# Side-chain swaps in a minibinder against a Stage 0 sporulation protein A homolog

The binder covered a largely helical surface of its target, a bacterial Stage 0 sporulation protein A homolog. One helix presented isoleucine and phenylalanine side chains among charged and polar neighbours, and a nearby loop and the start of another helix completed the site.

Target sequence: MEQPKTVLIVEDEKNIVDILRFNLQREGYQTAEAYDGEEGLEKARTADPDLILLDVMLPKMNGFDVCRQLREAGSSVPVIILTAREEEADKVFGLEIGADDYITKPFSMRELLARVSANIRRTAMAAAAAAAASSSAMPVAGDLSINTDSHQVFRAGQAIDLTQREYELLTFLASHPNKVYSRVDLMEQVWNYGYVGDDVRTVDVTVRRLREKIEVDPANPVFILTRRGAGYYFAV

Starting minibinder, 82 residues: SAEELTREVADYLAELIGGLSEEEAAEKLAENYEKLRELGEKVAEEEGVPEELRAIILQYKYNPADQLEDAERDAWEWVRRR

Folding the sequences together gives this model.
């Protein structure tokens, strides 16, 4: 029998914890609960949760400090911040300190459960794909390799978590090495020119995000290069 | 008391949606959101209400009317088992 995933709830309001615990357990998760930030940080380290639901306003240690300390300690566990609507600046700050997602209070249970499931599934898929796919991945340049069956990318054997567009951009460029594609070309070839806003800045943002994930130094890339005035290409 | 509130909530749900299909119950619960929210406020102050019923009714305190589909299904299933 497959081991159920554990969600750590860090929330000081007991009624909210009760709602979350019941709904998560019915979805098949185990839960651990903490009612302040210090307890939350301790249980995040000791209970080995698969995901953390983390309120911002906590006694003893606020949720931002909990998340920051986890990331400084090297933890990559998915963290979803629970925040109040009037604190929208806290949403941006939470993501900048390493939270994976946020949910606004009062929260939609359907939305919360969907985000929990998605974040846990992505982590599980990356781990399973890395174990299975590393034996069939093909090098494309340097220590970068791609398994097109699993849609996984590896650098030095370590799986890299790419969004669908990042993956599609990388694989398109890598399949045509040293060929320069304009931003318009990439909108057509990778985004299929679907006319949901044709702002070519989407290409630039996606290239930046992709470089942050696959380049040793994104400011001095060696895989995804810019040909000034012309576009982007994959260097081999 | 927790016992009195539990009976109040249980009786209200049974009267409102007892015997209805899931779709009919969801419509009735949506039509009666304000009363269910009032019950949620009461349940929030009483820790002794049984866990499943409490988790169902508390959702009416903490969620907007258009995000209660799971609570509606849970209430319907809870009444059916009783």
């Amino acid at each position: 029998m497959e081991q159920p995933k554990t969600v750590l709830i860090v929330e000081d309001e007991k009624n909210i914890v009760d709602i979350l615990r019941f709904n998560l357990q019915r979805e098949g998760y185990q839960t651990a609960e903490a009612y302040d930030g210090e307890e939350g940080l301790e249980k995040a380290r000791t209970a080995d949760p698969d995901l953390i639901l983390l309120d911002v306003m906590l006694p003893k240690m606020n949720g931002f400090d909990v998340c920051r300390q986890l990331r400084e300690a090297g933890s990559s566990v998915p963290v979803i911040i629970l925040t109040a609507r009037e604190e929208e600046a806290d949403k941006v700050f939470g993501l900048e300190i390493g939270a994976d997602d946020y949910i606004t209070k009062p929260f939609s249970m359907r939305e919360l459960l969907a985000r929990v499931s998605a974040n846990i599934r992505r982590t599980a898929m990356a781990a399973a794909a890395a174990a299975a796919a590393s034996s069939s991945a093909m090098p494309v340049a340097g220590d970068l390799s791609i398994n097109t069956d699993s849609h996984q990318v590896f650098r030095a054997g370590q799986a890299i978590d790419l969004t669908q567009r990042e993956y599609e951009l990388l694989t398109f460029l890598a399949s045509h090495p040293n060929k320069v594609y304009s931003r318009v070309d990439l909108m057509e070839q990778v985004w299929n020119y679907g006319y949901v806003g044709d702002d070519v800045r989407t290409v630039d943002v996606t290239v930046r995000r992709l470089r942050e994930k696959i380049e040793v130094d994104p400011a001095n890339p060696v895989f995804i290069l810019t040909r000034r005035g012309a576009g982007y290409y994959f260097a081999v | 008391s927790a016992e009195e509130l539990t009976r109040e909530v249980a009786d209200y749900l049974a009267e409102l949606i007892g015997g209805l299909s899931e779709e009919e119950a969801a419509e009735k619960l949506a039509e009666n959101y304000e009363k269910l929210r009032e019950l949620g406020e009461k349940v929030a102050e009483e820790e002794g209400v049984p866990e499943e019923l409490r988790a169902i009714i508390l959702q009416y305190k903490y969620n907007p009317a258009d995000q209660l589909e799971d609570a509606e299904r849970d209430a319907w299933e809870w009444v059916r088992r009783r």

Each round applied one or more swaps to the template, meaning the best design so far. All structures and binding effects were computed, and experiments would be needed to confirm them.

## Round 1: R54K

With R54K applied, predicted binding was greatly reduced. In the binder's third helix, R54 had formed a hydrogen bond with target N15 and a salt bridge with target D18, despite the nearby positive charge of target K14. The variant could not be placed reliably. Lysine retained the charge, so arginine's reach and branched hydrogen-bonding group probably mattered.

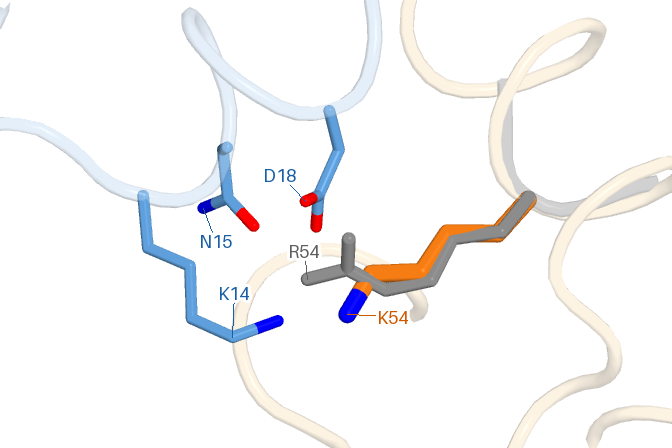
R54K is laid onto the template's pose near target K14, N15 and D18, with the old side chain gray, the new one orange and target residues blue. Each close-up shows one of several predicted models, with close polar atoms joined by dashes; the text counts only contacts that most of the models share.

## Round 2: Y62N

For Y62N, computed binding was far lower. Y62, further along the binder's third helix, had rested against target E13, N15 and I16 and hydrogen-bonded to E13 and N15. No dependable pose emerged with asparagine, which was presumably too small to replace the ring's packing or reach the same partners.

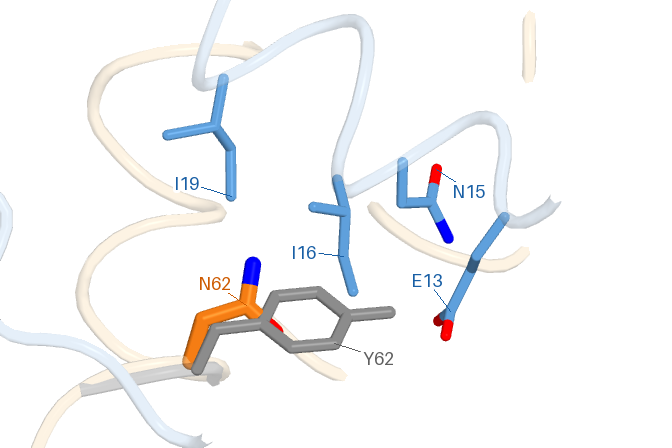
Y62N is overlaid on the template's pose beside target E13, N15, I16 and I19.

## Round 3: A44T

With A44T in place, the binder was predicted to underperform the template by a wide margin. A44, in its second helix, had made a backbone hydrogen bond to target N15. The variant's placement was uncertain, and a backbone contact alone did not explain the loss, although branched threonine might have crowded the helix.

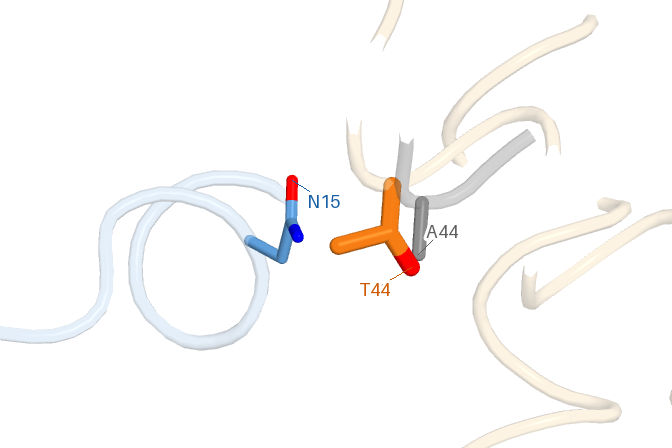
A44T is shown with target N15.

## Round 4: L58F

The L58F variant showed much poorer modelled binding. From the binder's third helix, L58 had nestled against target N15 and I19. Phenylalanine gave no trustworthy pose, suggesting that a larger, rigid ring did not fit that space.

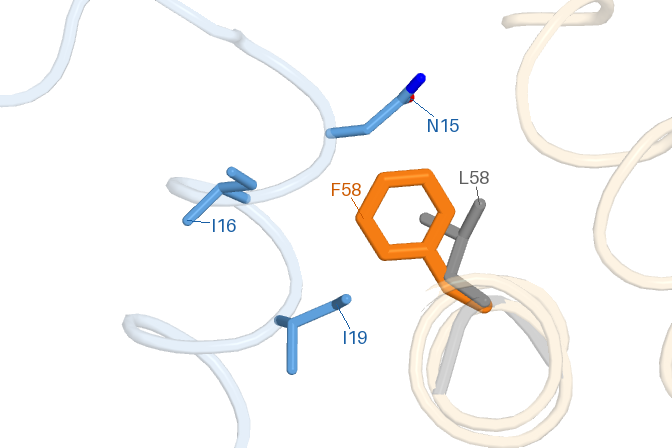
L58F is superimposed on the template's pose near target N15, I16 and I19.

## Round 5: E51F

The E51F variant's affinity was estimated to be higher than the template's. This third-helix position exchanged a salt bridge with target R21 for packing against target D18, R21 and F22. Binder I56 and D74 also gained contact with F22. Covering this aromatic patch was apparently worth more than the ion pair, and E51F was carried forward.

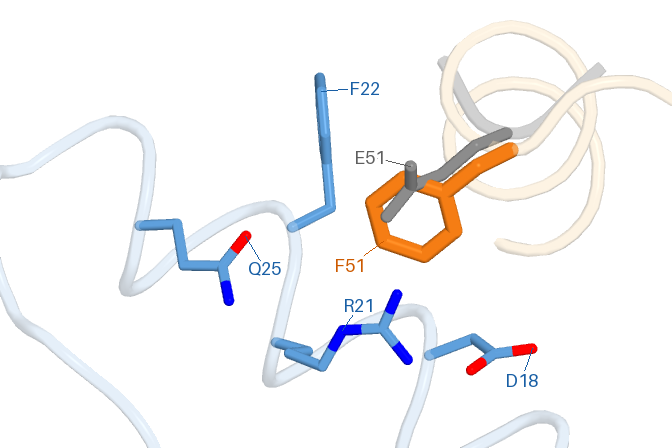
E51F is shown with target D18, R21, F22 and Q25.

## Round 6: A44G and R54K

With A44G and R54K applied, binding was expected to fall sharply. Both original residues had hydrogen-bonded to target N15, and R54 had also paired with target D18. The variant lacked a reliable pose. Glycine can loosen a helix, but its effect could not be separated from that of R54K, which had been costly alone.

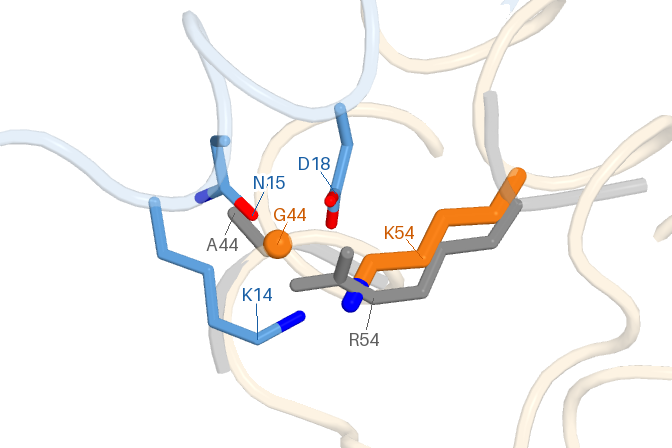
A44G and R54K are shown with target K14, N15 and D18.

## Round 7: L58V

For L58V, predicted binding was much lower, and the binder's orientation was unresolved. Valine is shorter than leucine and less suited to helices, so it may have failed to reach target N15 and I19. Together with L58F, this suggested that shape mattered here as well as hydrophobicity.

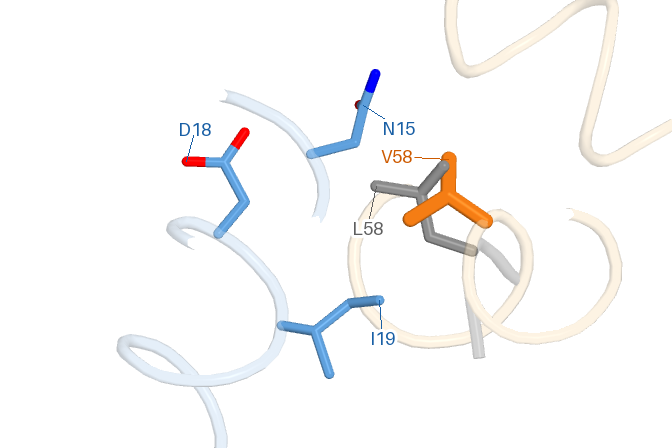
L58V is shown with target N15, D18 and I19.

## Round 8: E47Q

With E47Q in place, the binder fell far behind the template in predicted binding. Its loop residue E47 had only grazed target K14, whereas glutamine packed against it. That closer contact did not explain the result, though losing a negative charge near the lysine may have contributed.

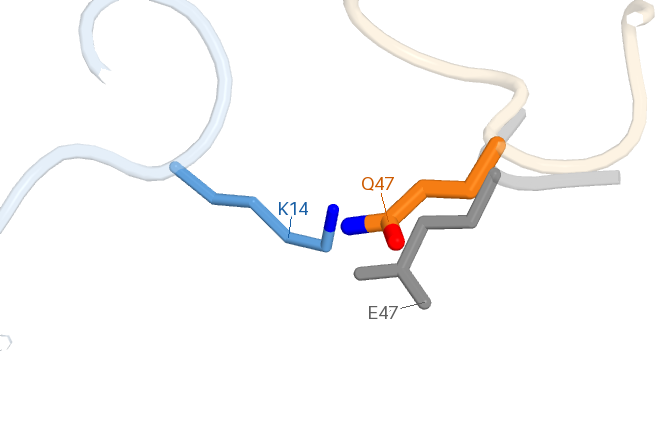
E47Q is shown with target K14.

## Round 9: D74E

The D74E variant showed better computed binding. In the binder's fourth helix, D74 had touched target F22 and formed a salt bridge with target R26. Glutamate preserved these interactions and also lay against R26, plausibly because of its extra methylene. Elsewhere, binder D70 gained packing with target M109, and binder E77 a salt bridge with R26. D74E joined E51F in the template.

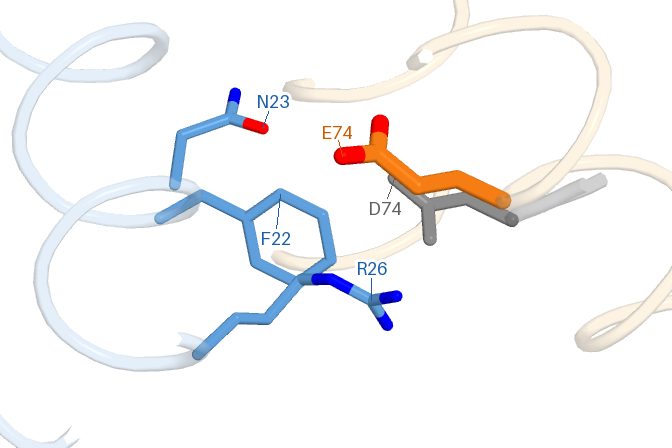
D74E is shown with target F22, N23 and R26.

## Round 10: F51E and D70E

Affinity with F51E and D70E was estimated to be lower than the template's. Restoring E51 recovered the salt bridge with target R21 but removed the ring's packing, and binder I56 and E74 lost contact with target F22. In the binder's fourth helix, E70 still touched target M109, but lost aspartate's hydrogen bond to the backbone of target R110 and approached the like charge of target E27. The reversal agreed with round 5, while D70E's own contribution remained unknown.

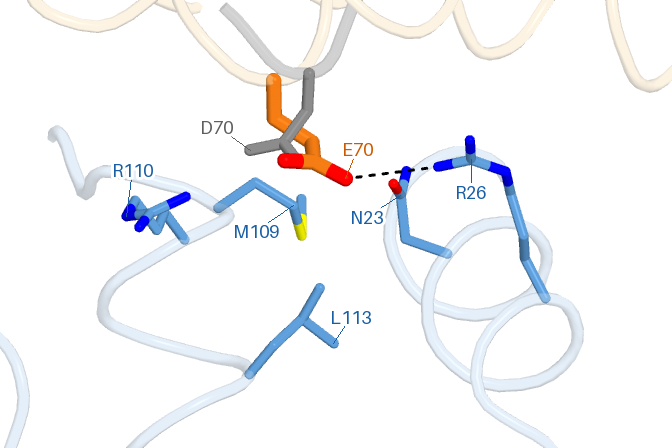
D70E is shown with target N23, R26, M109, R110 and L113.

## Round 11: A55K and N63H

With A55K and N63H applied, modelled binding was severely reduced. Binder A55, in the third helix, had sat against target F22, while loop residue N63 had only brushed target P106 and F107. No convincing pose was found. Lysine might have crowded F22, but neither swap was tested alone.

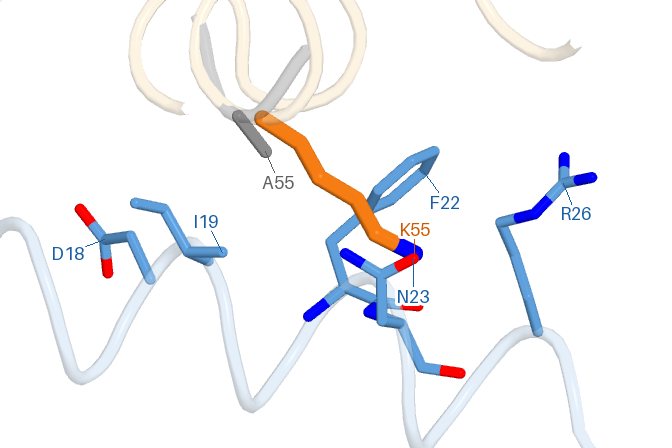
A55K is laid onto the template's pose near target D18, I19, F22, N23 and R26.

## Round 12: N63Q and Q67L

For N63Q with Q67L, predicted binding was higher. In the binder's loop, the longer Q63 replaced a glancing contact with a hydrogen bond to the backbone of target F107. L67 gave up glutamine's hydrogen bond to the backbone of target S108, but extended its packing from S108 to include F107. The polar and nonpolar gains seemed complementary, although neither could be credited separately. Both swaps entered the template.

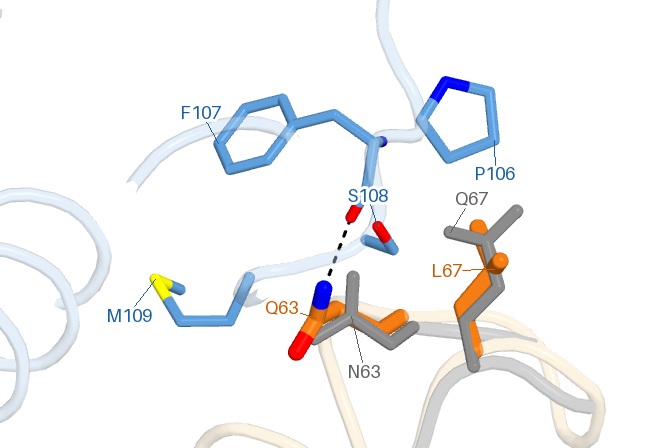
N63Q and Q67L are shown with target P106, F107, S108 and M109.

## Round 13: D66E

With D66E in place, the binder roughly matched the template in computed binding. Neither acidic residue made lasting contact with the target from this loop position, which probably explained the tolerance. The template kept D66.

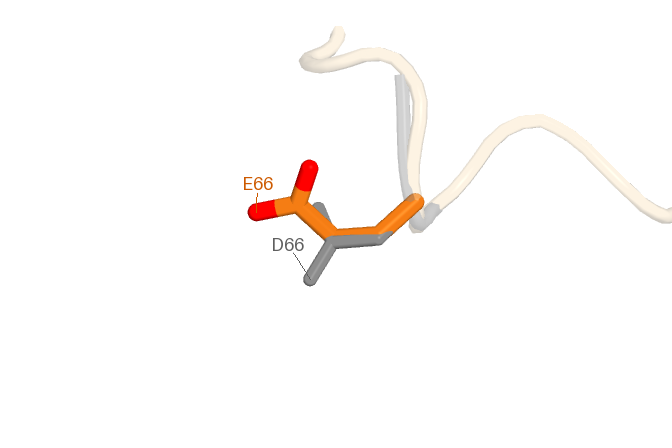
D66E is shown with no target residue close enough to draw.

## Round 14: Q63I

The Q63I variant showed far poorer predicted binding and could not be positioned with confidence. Isoleucine's side chain could not reproduce the hydrogen bond to the backbone of target F107, and its branching may also have strained the binder's loop.

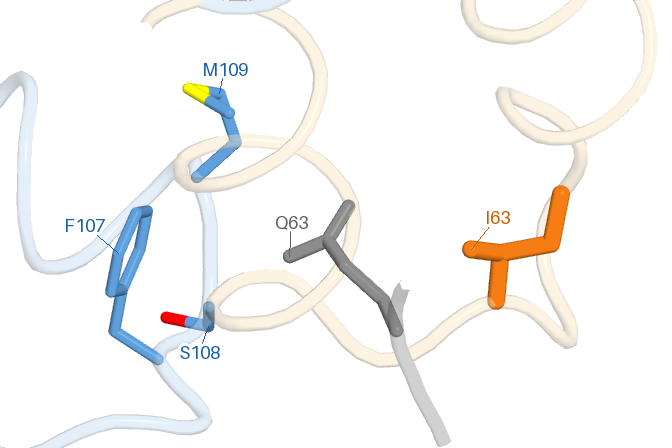
Q63I is overlaid on the template's pose beside target F107, S108 and M109.

## Round 15: Q59Y

The Q59Y variant's affinity was estimated to be far below the template's. Q59, in the binder's third helix, had rested on target I19. Tyrosine left the pose uncertain, perhaps because its ring was too bulky for the space between the helices.

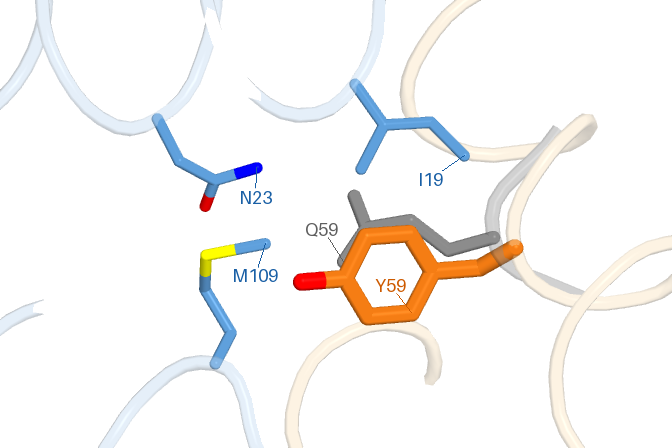
Q59Y is shown with target I19, N23 and M109.

## The design with E51F, N63Q, Q67L and D74E

The best design overall came from round 12. It had a confidently modelled interface and far better predicted binding than the starting design.

Final sequence: SAEELTREVADYLAELIGGLSEEEAAEKLAENYEKLRELGEKVAEEEGVPFELRAIILQYKYQPADLLEDAEREAWEWVRRR

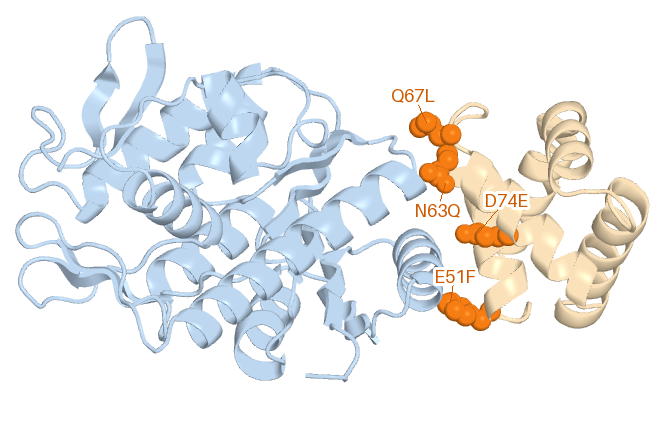
The final complex is shown with the target pale blue, the binder pale orange and the side chains changed by E51F, N63Q, Q67L and D74E as orange spheres.

## What the predictions favored

Along the binder's third helix, the predictions favored an aromatic residue at 51, covering target F22 together with E52, A55 and I56. Around target N15, D18 and I19, they favored arginine at 54, leucine at 58, glutamine at 59 and tyrosine at 62. Against the target's loop, the preferred pairing was a long hydrogen-bonding side chain at 63 and a hydrophobic one at 67. The binder's acidic fourth helix complemented target R26 and R110, with glutamate preferred to aspartate at 74.

The predictions disfavored added bulk at 58 or 59, smaller residues at 58 or 62, and threonine at 44 or isoleucine at 63. Even conservative swaps were best avoided near target K14 and N15, where lysine at binder position 54 and glutamine at 47 each carried a large predicted cost.